# A minibinder against an RsbRD N-terminal domain protein

The target was a bacterial RsbT co-antagonist protein RsbRD N-terminal domain-containing protein.

Target sequence: MTSEKKSSGWSSIRRHLDVQSKPALLALVKDLYDASSTNRNFLHARVQVEAGDGTVVEKYRRTIVEQFYPQRGFGKLKLAEARKAIRDYHRATGDLTGTIDLMLTYVETGTQFTRDFGDINEAYYNSLESVLREMTQLLRKEEPALYPQFRERILQLEAHADYIGWGYGDALREHVRMLEAGVSGKRK

Starting binder sequence: SEAKEYLEFAKERIKIVLKKKDEHYKQNPNPSEKEKKKFKDSYEKSIEYYNEMIKHYEEELKKQ

In silico complex, binder last:
Amino acid sequence: MTSEKKSSGWSSIRRHLDVQSKPALLALVKDLYDASSTNRNFLHARVQVEAGDGTVVEKYRRTIVEQFYPQRGFGKLKLAEARKAIRDYHRATGDLTGTIDLMLTYVETGTQFTRDFGDINEAYYNSLESVLREMTQLLRKEEPALYPQFRERILQLEAHADYIGWGYGDALREHVRMLEAGVSGKRK
Amino acid sequence: SEAKEYLEFAKERIKIVLKKKDEHYKQNPNPSEKEKKKFKDSYEKSIEYYNEMIKHYEEELKKQ
């Protein structure tokens, strides 16, 4: 595929926007803000994190946790909604520490649900492991300096998930082994 | 419907929990008292949760 999509996609929108005045751009952003709750949440999260509000992540954590442990009723286990909350936070804020915190919250909560209510199914554990794999990549390659502040939680998660089959307990053990190798400075 | 989907999910989970319970006792027919309590706590919590879910969604479907 050549460059035709490049010229018909964002590039054409960017060219239009590039000639707009600041008041016109603000009016457009306001229209997008009004158009959807996703856009409102994005703008609030971006602005609040840039202003130093360390509590922004809690709204996203609540969305993740409620898929398993709602205030009323039964966990609906809408795993894609939980994973979307992680992506939405990262996209709005760029905050890798908070993103890793939410990734870890997802796998911790899913593991606790299994401990409380038994095994679910293969798709469930594949979803947990996919987020675990992304988290491990960030902590090994993108921001290894962040691992120490998450290490105790990750080791506790491994202990809690050790008995779980479906490939999940084994995968978690392997990811922890890779992360710990980096701590001991063996690395290269 | 969504309620019907969760009712069937809960029924499937309770079947699997009960099957694992039966298989566990067949493979460990004379558990210690500590093992008995561990098995009991694990399966009872799951069974109660999914039974309550079944009851809840059966009532929801009757209202539709």

Every structure and every effect on binding described here came from computation, not from an experiment.

## Helix 2 and the target's phenylalanines

Trial 1 made two mutations in the binder's second helix, Glu52 to Asp and His56 to Phe. Both original residues rested against target Phe74. The variant ranked about level with the starting design, which remained the running best. Both replacements still touched Phe74, so this edge of the interface seemed to tolerate the pair without profiting from it.

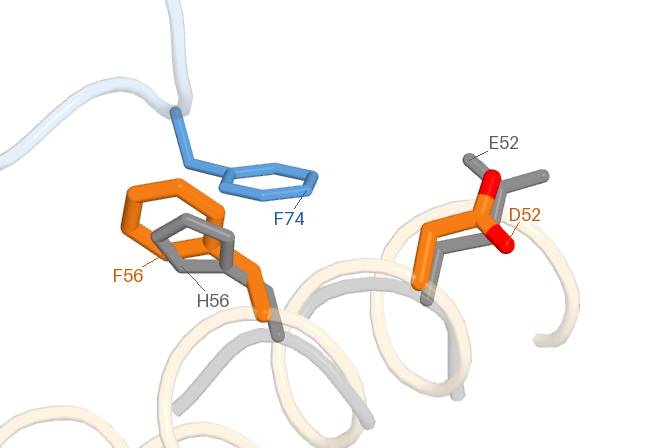
Glu52 to Asp and His56 to Phe beside target Phe74, with old side chains in gray, new ones in orange and the target in blue. Each close-up shows one of several predicted models, with close polar atoms joined by dashes; the description keeps to bonds found in a majority of the models.

Trial 2 changed binder Met53, another neighbor of target Phe74, to Ile. This design ranked far worse and was set aside. Ile53 still reached the ring, so a lost contact did not explain the drop. Both residues are hydrophobic, but isoleucine branches close to the backbone and may have fitted less well than flexible methionine.

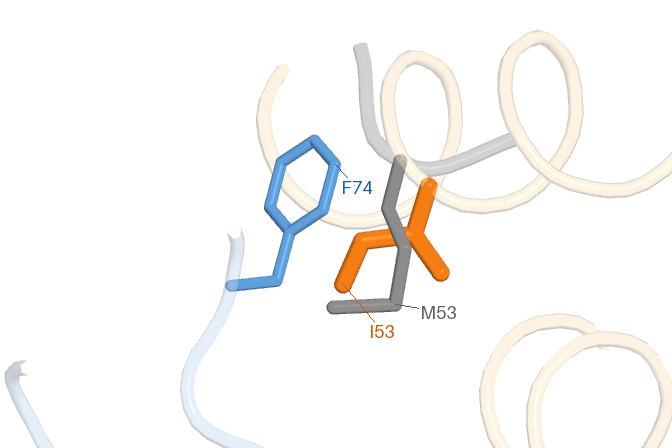
Met53 to Ile next to target Phe74.

Trial 3 combined Lys21 to Arg with Lys45 to Glu. Binder Lys21 had no consistent partner, whereas Lys45 lay against target Asp116 and Phe117 and formed a salt bridge with the aspartate. The variant underperformed badly in silico and could not be placed reliably on the target. Putting a negative charge beside Asp116 was the likelier cause, although the mutations were not tested separately.

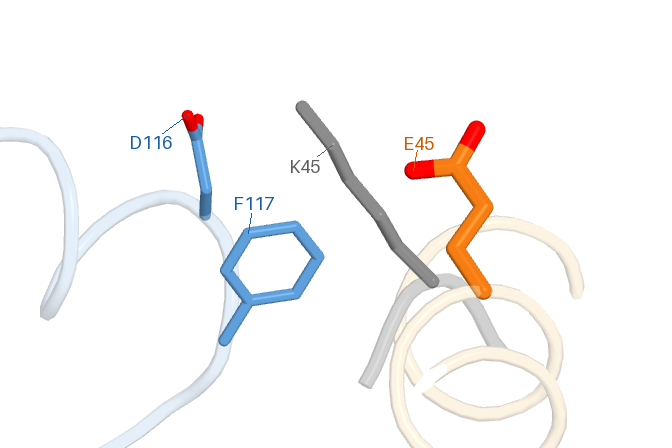
Lys45 to Glu with target Asp116 and Phe117.

In trial 4, the mutation was Tyr49 to Phe. This binder tyrosine sat among target Phe74, Phe113 and Phe117 and hydrogen-bonded to the backbone of target Gly75. The result was expected to be a much weaker binder, and its position on the target was uncertain. Phenylalanine lacks only the hydroxyl, which suggested that the bond to Gly75 helped fix the ring within this aromatic cluster.

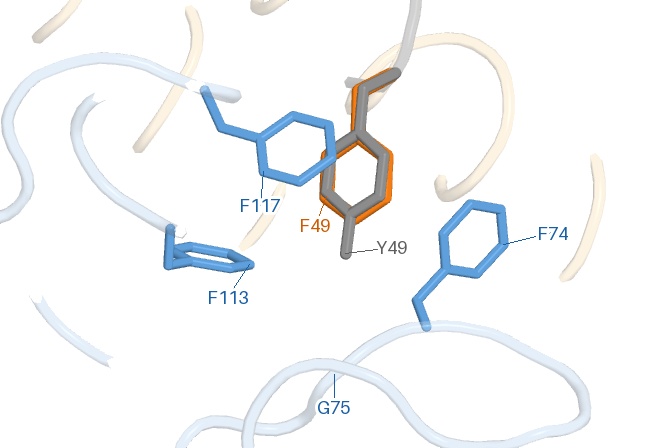
Tyr49 to Phe among target Phe74, Gly75, Phe113 and Phe117.

## The target loops at Asp119 and Phe74

Trial 5 paired Arg13 to Gln with Lys55 to Ala. Arg13, on the binder's first helix, hydrogen-bonded to the backbone of target Asp119 and Ile120 and leaned on Ile120, while binder Lys55 had no lasting contact. The pair outperformed the starting design in silico, and both mutations entered the running best. Gln13 kept only the bond to Asp119, and Ala55 stayed clear of the target. The contacts did not explain the gain, and neither mutation could be credited alone.

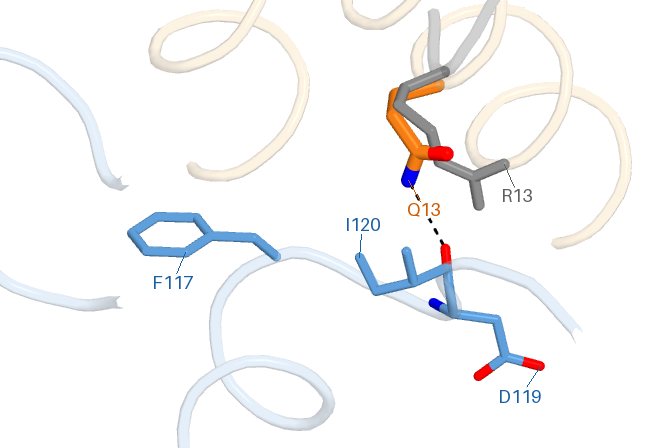
Arg13 to Gln near target Phe117, Asp119 and Ile120.

Trial 6 introduced Ile16 to Val and Glu52 to Lys. Binder Ile16 had grazed target Asp119 and Ile120, and Glu52 had rested on target Phe74. The variant ranked worse and was not kept. Val16 no longer reached the target consistently, while Lys52 still met Phe74. Either the shorter hydrophobic side chain or the reversed charge could have been responsible.

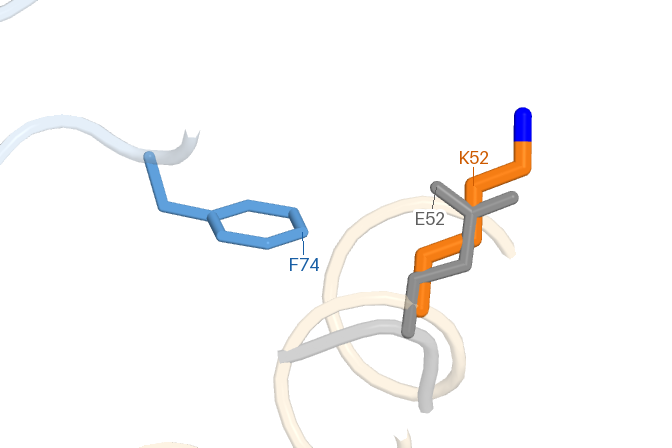
Glu52 to Lys beside target Phe74.

Trial 7 changed Gln13 to Asn, at the binder position that hydrogen-bonded to the backbone of target Asp119. It ranked far below the running best, with no dependable binding geometry. Asparagine carries the same amide on a chain one carbon shorter, so it may have fallen short of the loop while offering little hydrophobic surface in exchange.

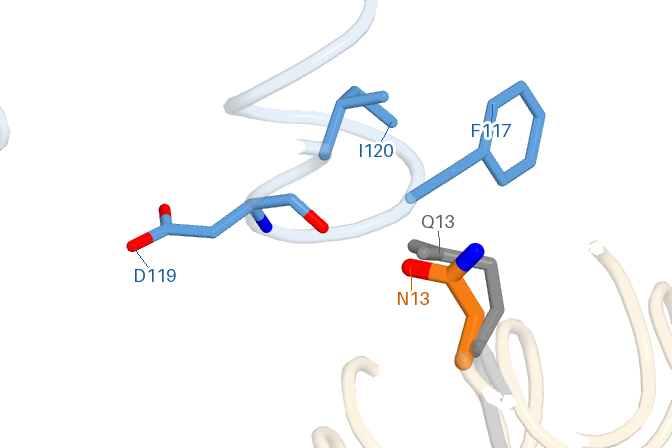
Gln13 to Asn, overlaid on the earlier pose, with target Phe117, Asp119 and Ile120.

Trial 8 took Tyr49 to Val and Met53 to Phe. Binder Tyr49 had engaged the target's phenylalanine cluster and Gly75 backbone, with Met53 alongside on target Phe74. A much weaker binder was predicted, and no trustworthy pose emerged. Valine could supply neither the tyrosine's ring nor its hydroxyl, and a new ring one helical turn away apparently did not compensate, or did harm of its own.

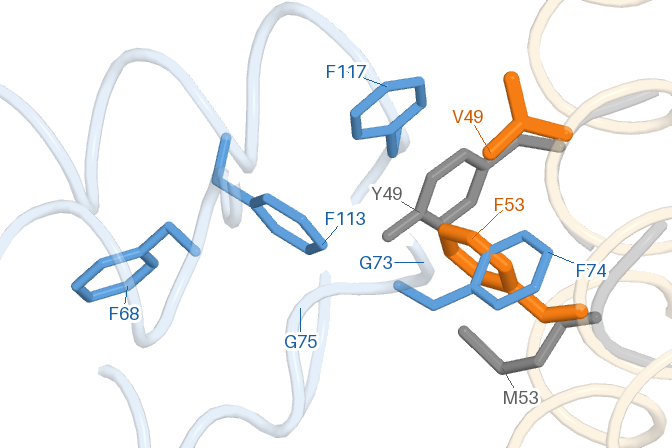
Tyr49 to Val and Met53 to Phe, overlaid on the earlier pose, with target residues including Phe74, Gly75, Phe113 and Phe117.

Trial 9 applied Met53 to Ile to the current running best, in which the methionine still lay on target Phe74. The variant underperformed heavily in silico. Ile53 kept that contact, but two hydrogen bonds to the target backbone disappeared: binder Tyr6 to target Lys76, and binder Ser46 to target Asp116. The branched residue may have disturbed how both helices sat, an effect easily missed by inspecting only the mutated site.

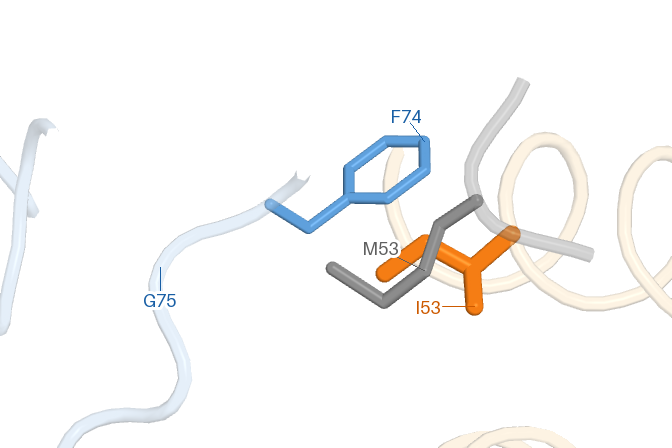
Met53 to Ile with target Phe74 and Gly75.

Trial 10 mutated Gln13 to Ile, replacing the binder amide that bonded to the backbone of target Asp119. This design was expected to be a stronger binder and became the running best. Ile13 nestled against target Ile120 and Asn121, and the binder shifted on the target. Binder Ile16 now met target Asn121, binder Lys20 lay against target Trp166, and the backbones of binder Ser42 and target Asp119 formed a hydrogen bond.

In exchange, the binder gave up the bond from its Tyr6 to the target Lys76 backbone, the contact of its Phe9 with target Ile120, and the salt bridge from its Lys20 to target Asp119. A compact hydrophobic residue at position 13 probably let the loop settle against both helices in a more favorable way.

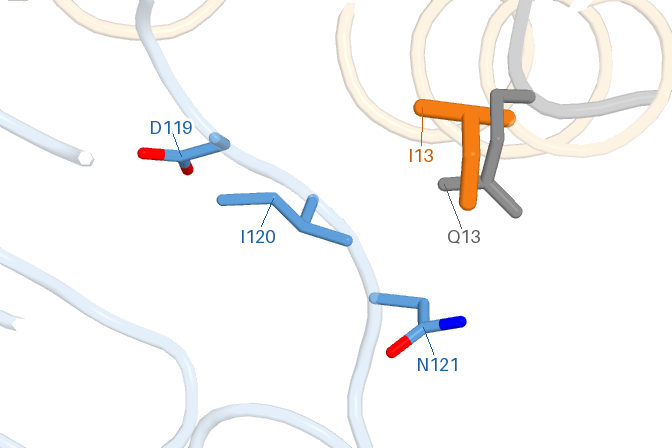
Gln13 to Ile with target Asp119, Ile120 and Asn121, the earlier binder overlaid on the variant's pose.

Trial 11 combined Ile13 to Gln with Gln64 to Glu. Binder Ile13 had been touching target Ile120 and Asn121, while the terminal Gln64 had no regular partner. The variant ranked worse, so Ile13 stayed. With glutamine, the bond to the target Asp119 backbone returned, the pose shifted, and the contact exchanges of trial 10 were undone. That reversal pointed to position 13, though a contribution from Glu64 could not be excluded.

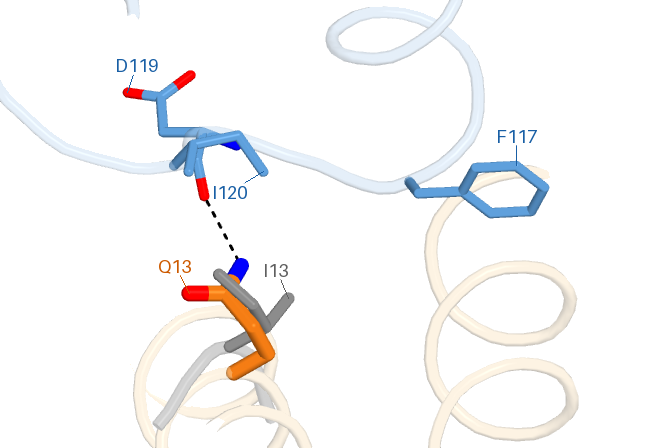
Ile13 to Gln with target Phe117, Asp119 and Ile120, the earlier binder overlaid on the variant's pose.

Trial 12 coupled Ile13 to Gln with Tyr50 to Trp. Binder Ile13 sat on target Ile120 and Asn121, and Tyr50 only brushed target Leu77, Phe113, Asp119 and Ile120. The pair ranked far worse. Trp50 pressed against target Phe113, Phe117 and Ile120 and bonded to the Phe117 backbone, and Gln13 again bonded to Asp119. However, binder Ile16 left target Asn121, and binder Ser42 and Lys45 lost their hydrogen bonds to the target backbone. Since the drop exceeded that of trial 11, the bulky indole may have made its contacts at the expense of more useful ones.

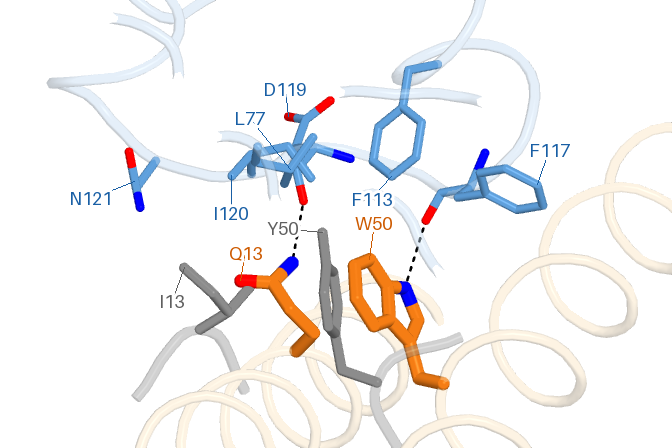
Tyr50 to Trp and Ile13 to Gln among target Leu77, Phe113, Phe117, Asp119, Ile120 and Asn121.

## The aromatic cluster and its flanks

Trial 13 brought Ile16 to Trp together with Tyr49 to Met. Binder Ile16 had touched target Asn121, and Tyr49 had occupied the target's phenylalanine cluster while bonding to Gly75. The design underperformed severely in silico and had no well-defined placement. Losing the tyrosine was a plausible cause, but the large tryptophan might also have crowded the loop.

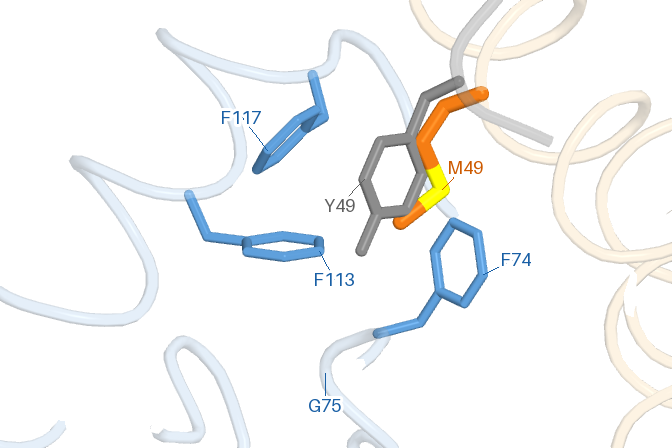
Tyr49 to Met with target Phe74, Gly75, Phe113 and Phe117.

In trial 14, Tyr49 to Met came with His56 to Phe, altering the binder residue within the cluster and one that touched only target Phe74. The variant was expected to bind far more weakly, and its pose was unresolved. Phe56 had been tolerated in trial 1, albeit in a different background, so suspicion fell mainly on Met49, which offered neither a ring nor a hydroxyl.

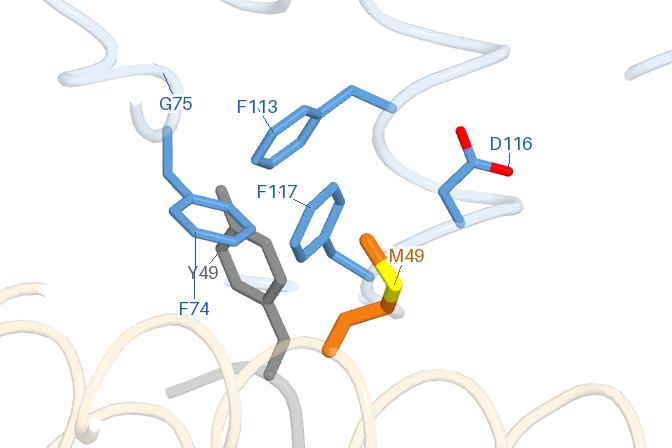
Tyr49 to Met with target Phe74, Gly75, Phe113, Asp116 and Phe117.

Trial 15 made Glu2 to Asp and Lys20 to Phe, toward opposite ends of the binder's first helix. Glu2 had formed a salt bridge with target Lys76, and Lys20 had lain against target Trp166. The result ranked much worse. Asp2 lost the bridge, presumably for lack of reach, while Phe20 stayed on Trp166. Binder Val17 gained a contact with target Asp119, but binder Ser42 lost its backbone bond to that residue. Either mutation could have driven the decline.

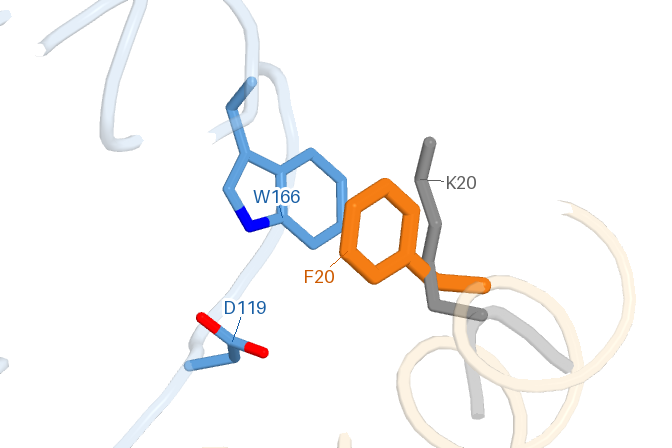
Lys20 to Phe near target Asp119 and Trp166.

## Along the face of helix 2

Trial 16 changed Ser46 to Ala. This binder serine shared a backbone-to-backbone hydrogen bond with target Phe117, fitted against target Gly118 and Asp119, and also bonded to the Asp119 backbone. The variant underperformed the running best by a wide margin in silico. Ala46 merely touched Phe117, and the pose shifted, regaining the contacts surrendered in trial 10 while losing those with target Asn121 and the backbone bond from binder Ser42. The serine hydroxyl therefore seemed to secure the arrangement that had come with Ile13.

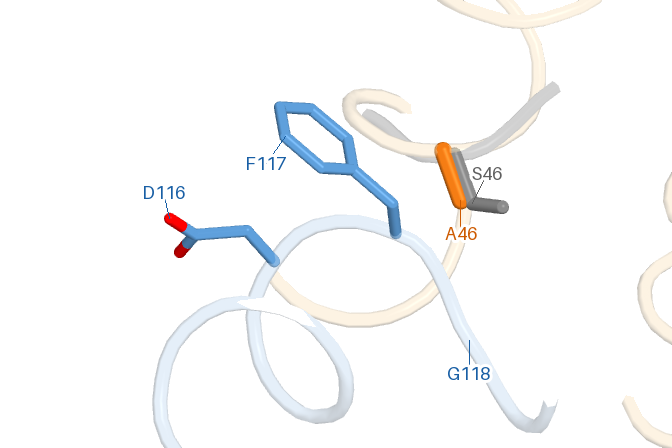
Ser46 to Ala with target Asp116, Phe117 and Gly118, the earlier binder overlaid on the variant's pose.

Trial 17 tested Lys45 to Val. In the running best, this binder lysine hydrogen-bonded to the backbone of target Arg115 and lay along target Phe117. The prediction was a much weaker binder. Val45 kept the Phe117 contact but not the hydrogen bond, and binder Ile16 picked up a contact with target Trp166. The missing amine probably mattered, and valine's low preference for helices may have added to the cost.

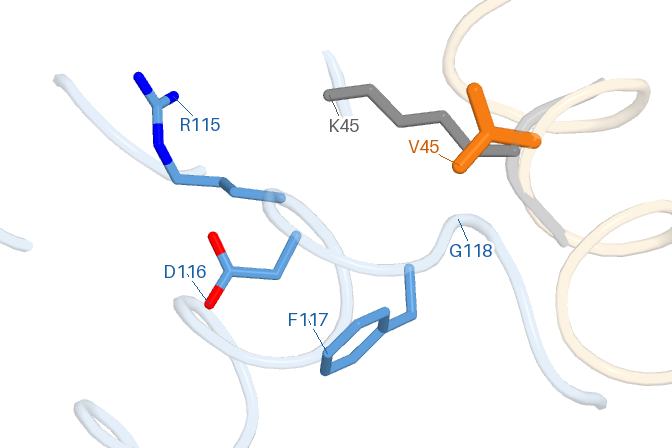
Lys45 to Val with target Arg115, Asp116, Phe117 and Gly118.

Trial 18 mutated Tyr57 to Ile, at a binder position that only skimmed target Phe74. The ranking was essentially unchanged, and the running best was retained. Ile57 made no consistent contact, suggesting that the tyrosine's glancing touch had contributed little.

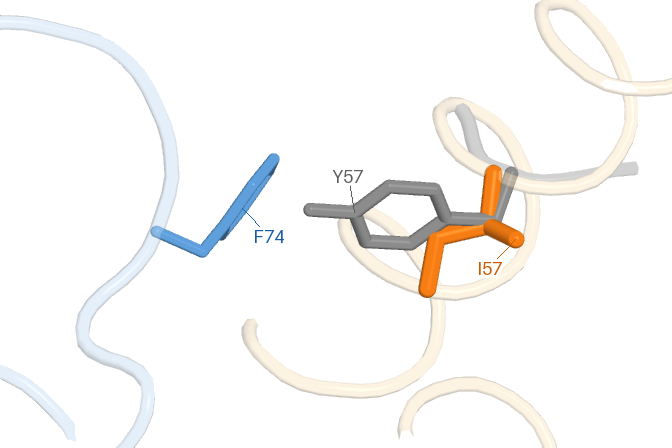
Tyr57 to Ile near target Phe74.

## The whole interface

The best design overall came from trial 10 and differed from the start by Arg13 to Ile and Lys55 to Ala. It outperformed the starting design in silico, and its interface was predicted with confidence.

Final binder sequence: SEAKEYLEFAKEIIKIVLKKKDEHYKQNPNPSEKEKKKFKDSYEKSIEYYNEMIAHYEEELKKQ

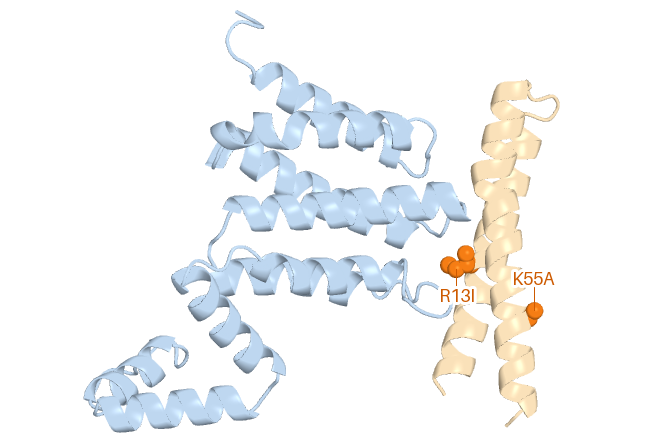
The final complex, with the target in pale blue, the binder in pale orange and the side chains changed from the start, Ile13 and Ala55, as orange spheres.

The predictions favored a binder that engaged both the target's phenylalanine cluster and the backbone around it. Binder Tyr49 did both, setting its ring among target Phe74, Phe113 and Phe117 and its hydroxyl on Gly75, and every variant lacking it ranked far worse. Beside it, position 53 did much better with flexible methionine than with branched isoleucine.

Along the target stretch from Arg115 to Asn121, the predictions favored a small hydroxyl-bearing serine at binder position 46, a long, positive lysine at 45 and a hydrophobic isoleucine at 13. Binder Glu2, Ile16 and Lys20 also looked worth keeping, although that evidence came only from paired mutations. Binder positions 52, 56 and 57 tolerated some change without benefit.

The changes to avoid, by these predictions, were removing the hydroxyl at binder position 46 or 49, placing asparagine at 13, and putting valine at 45 or isoleucine at 53. An acid at 45 and tryptophan at 50 were probably unfavorable too.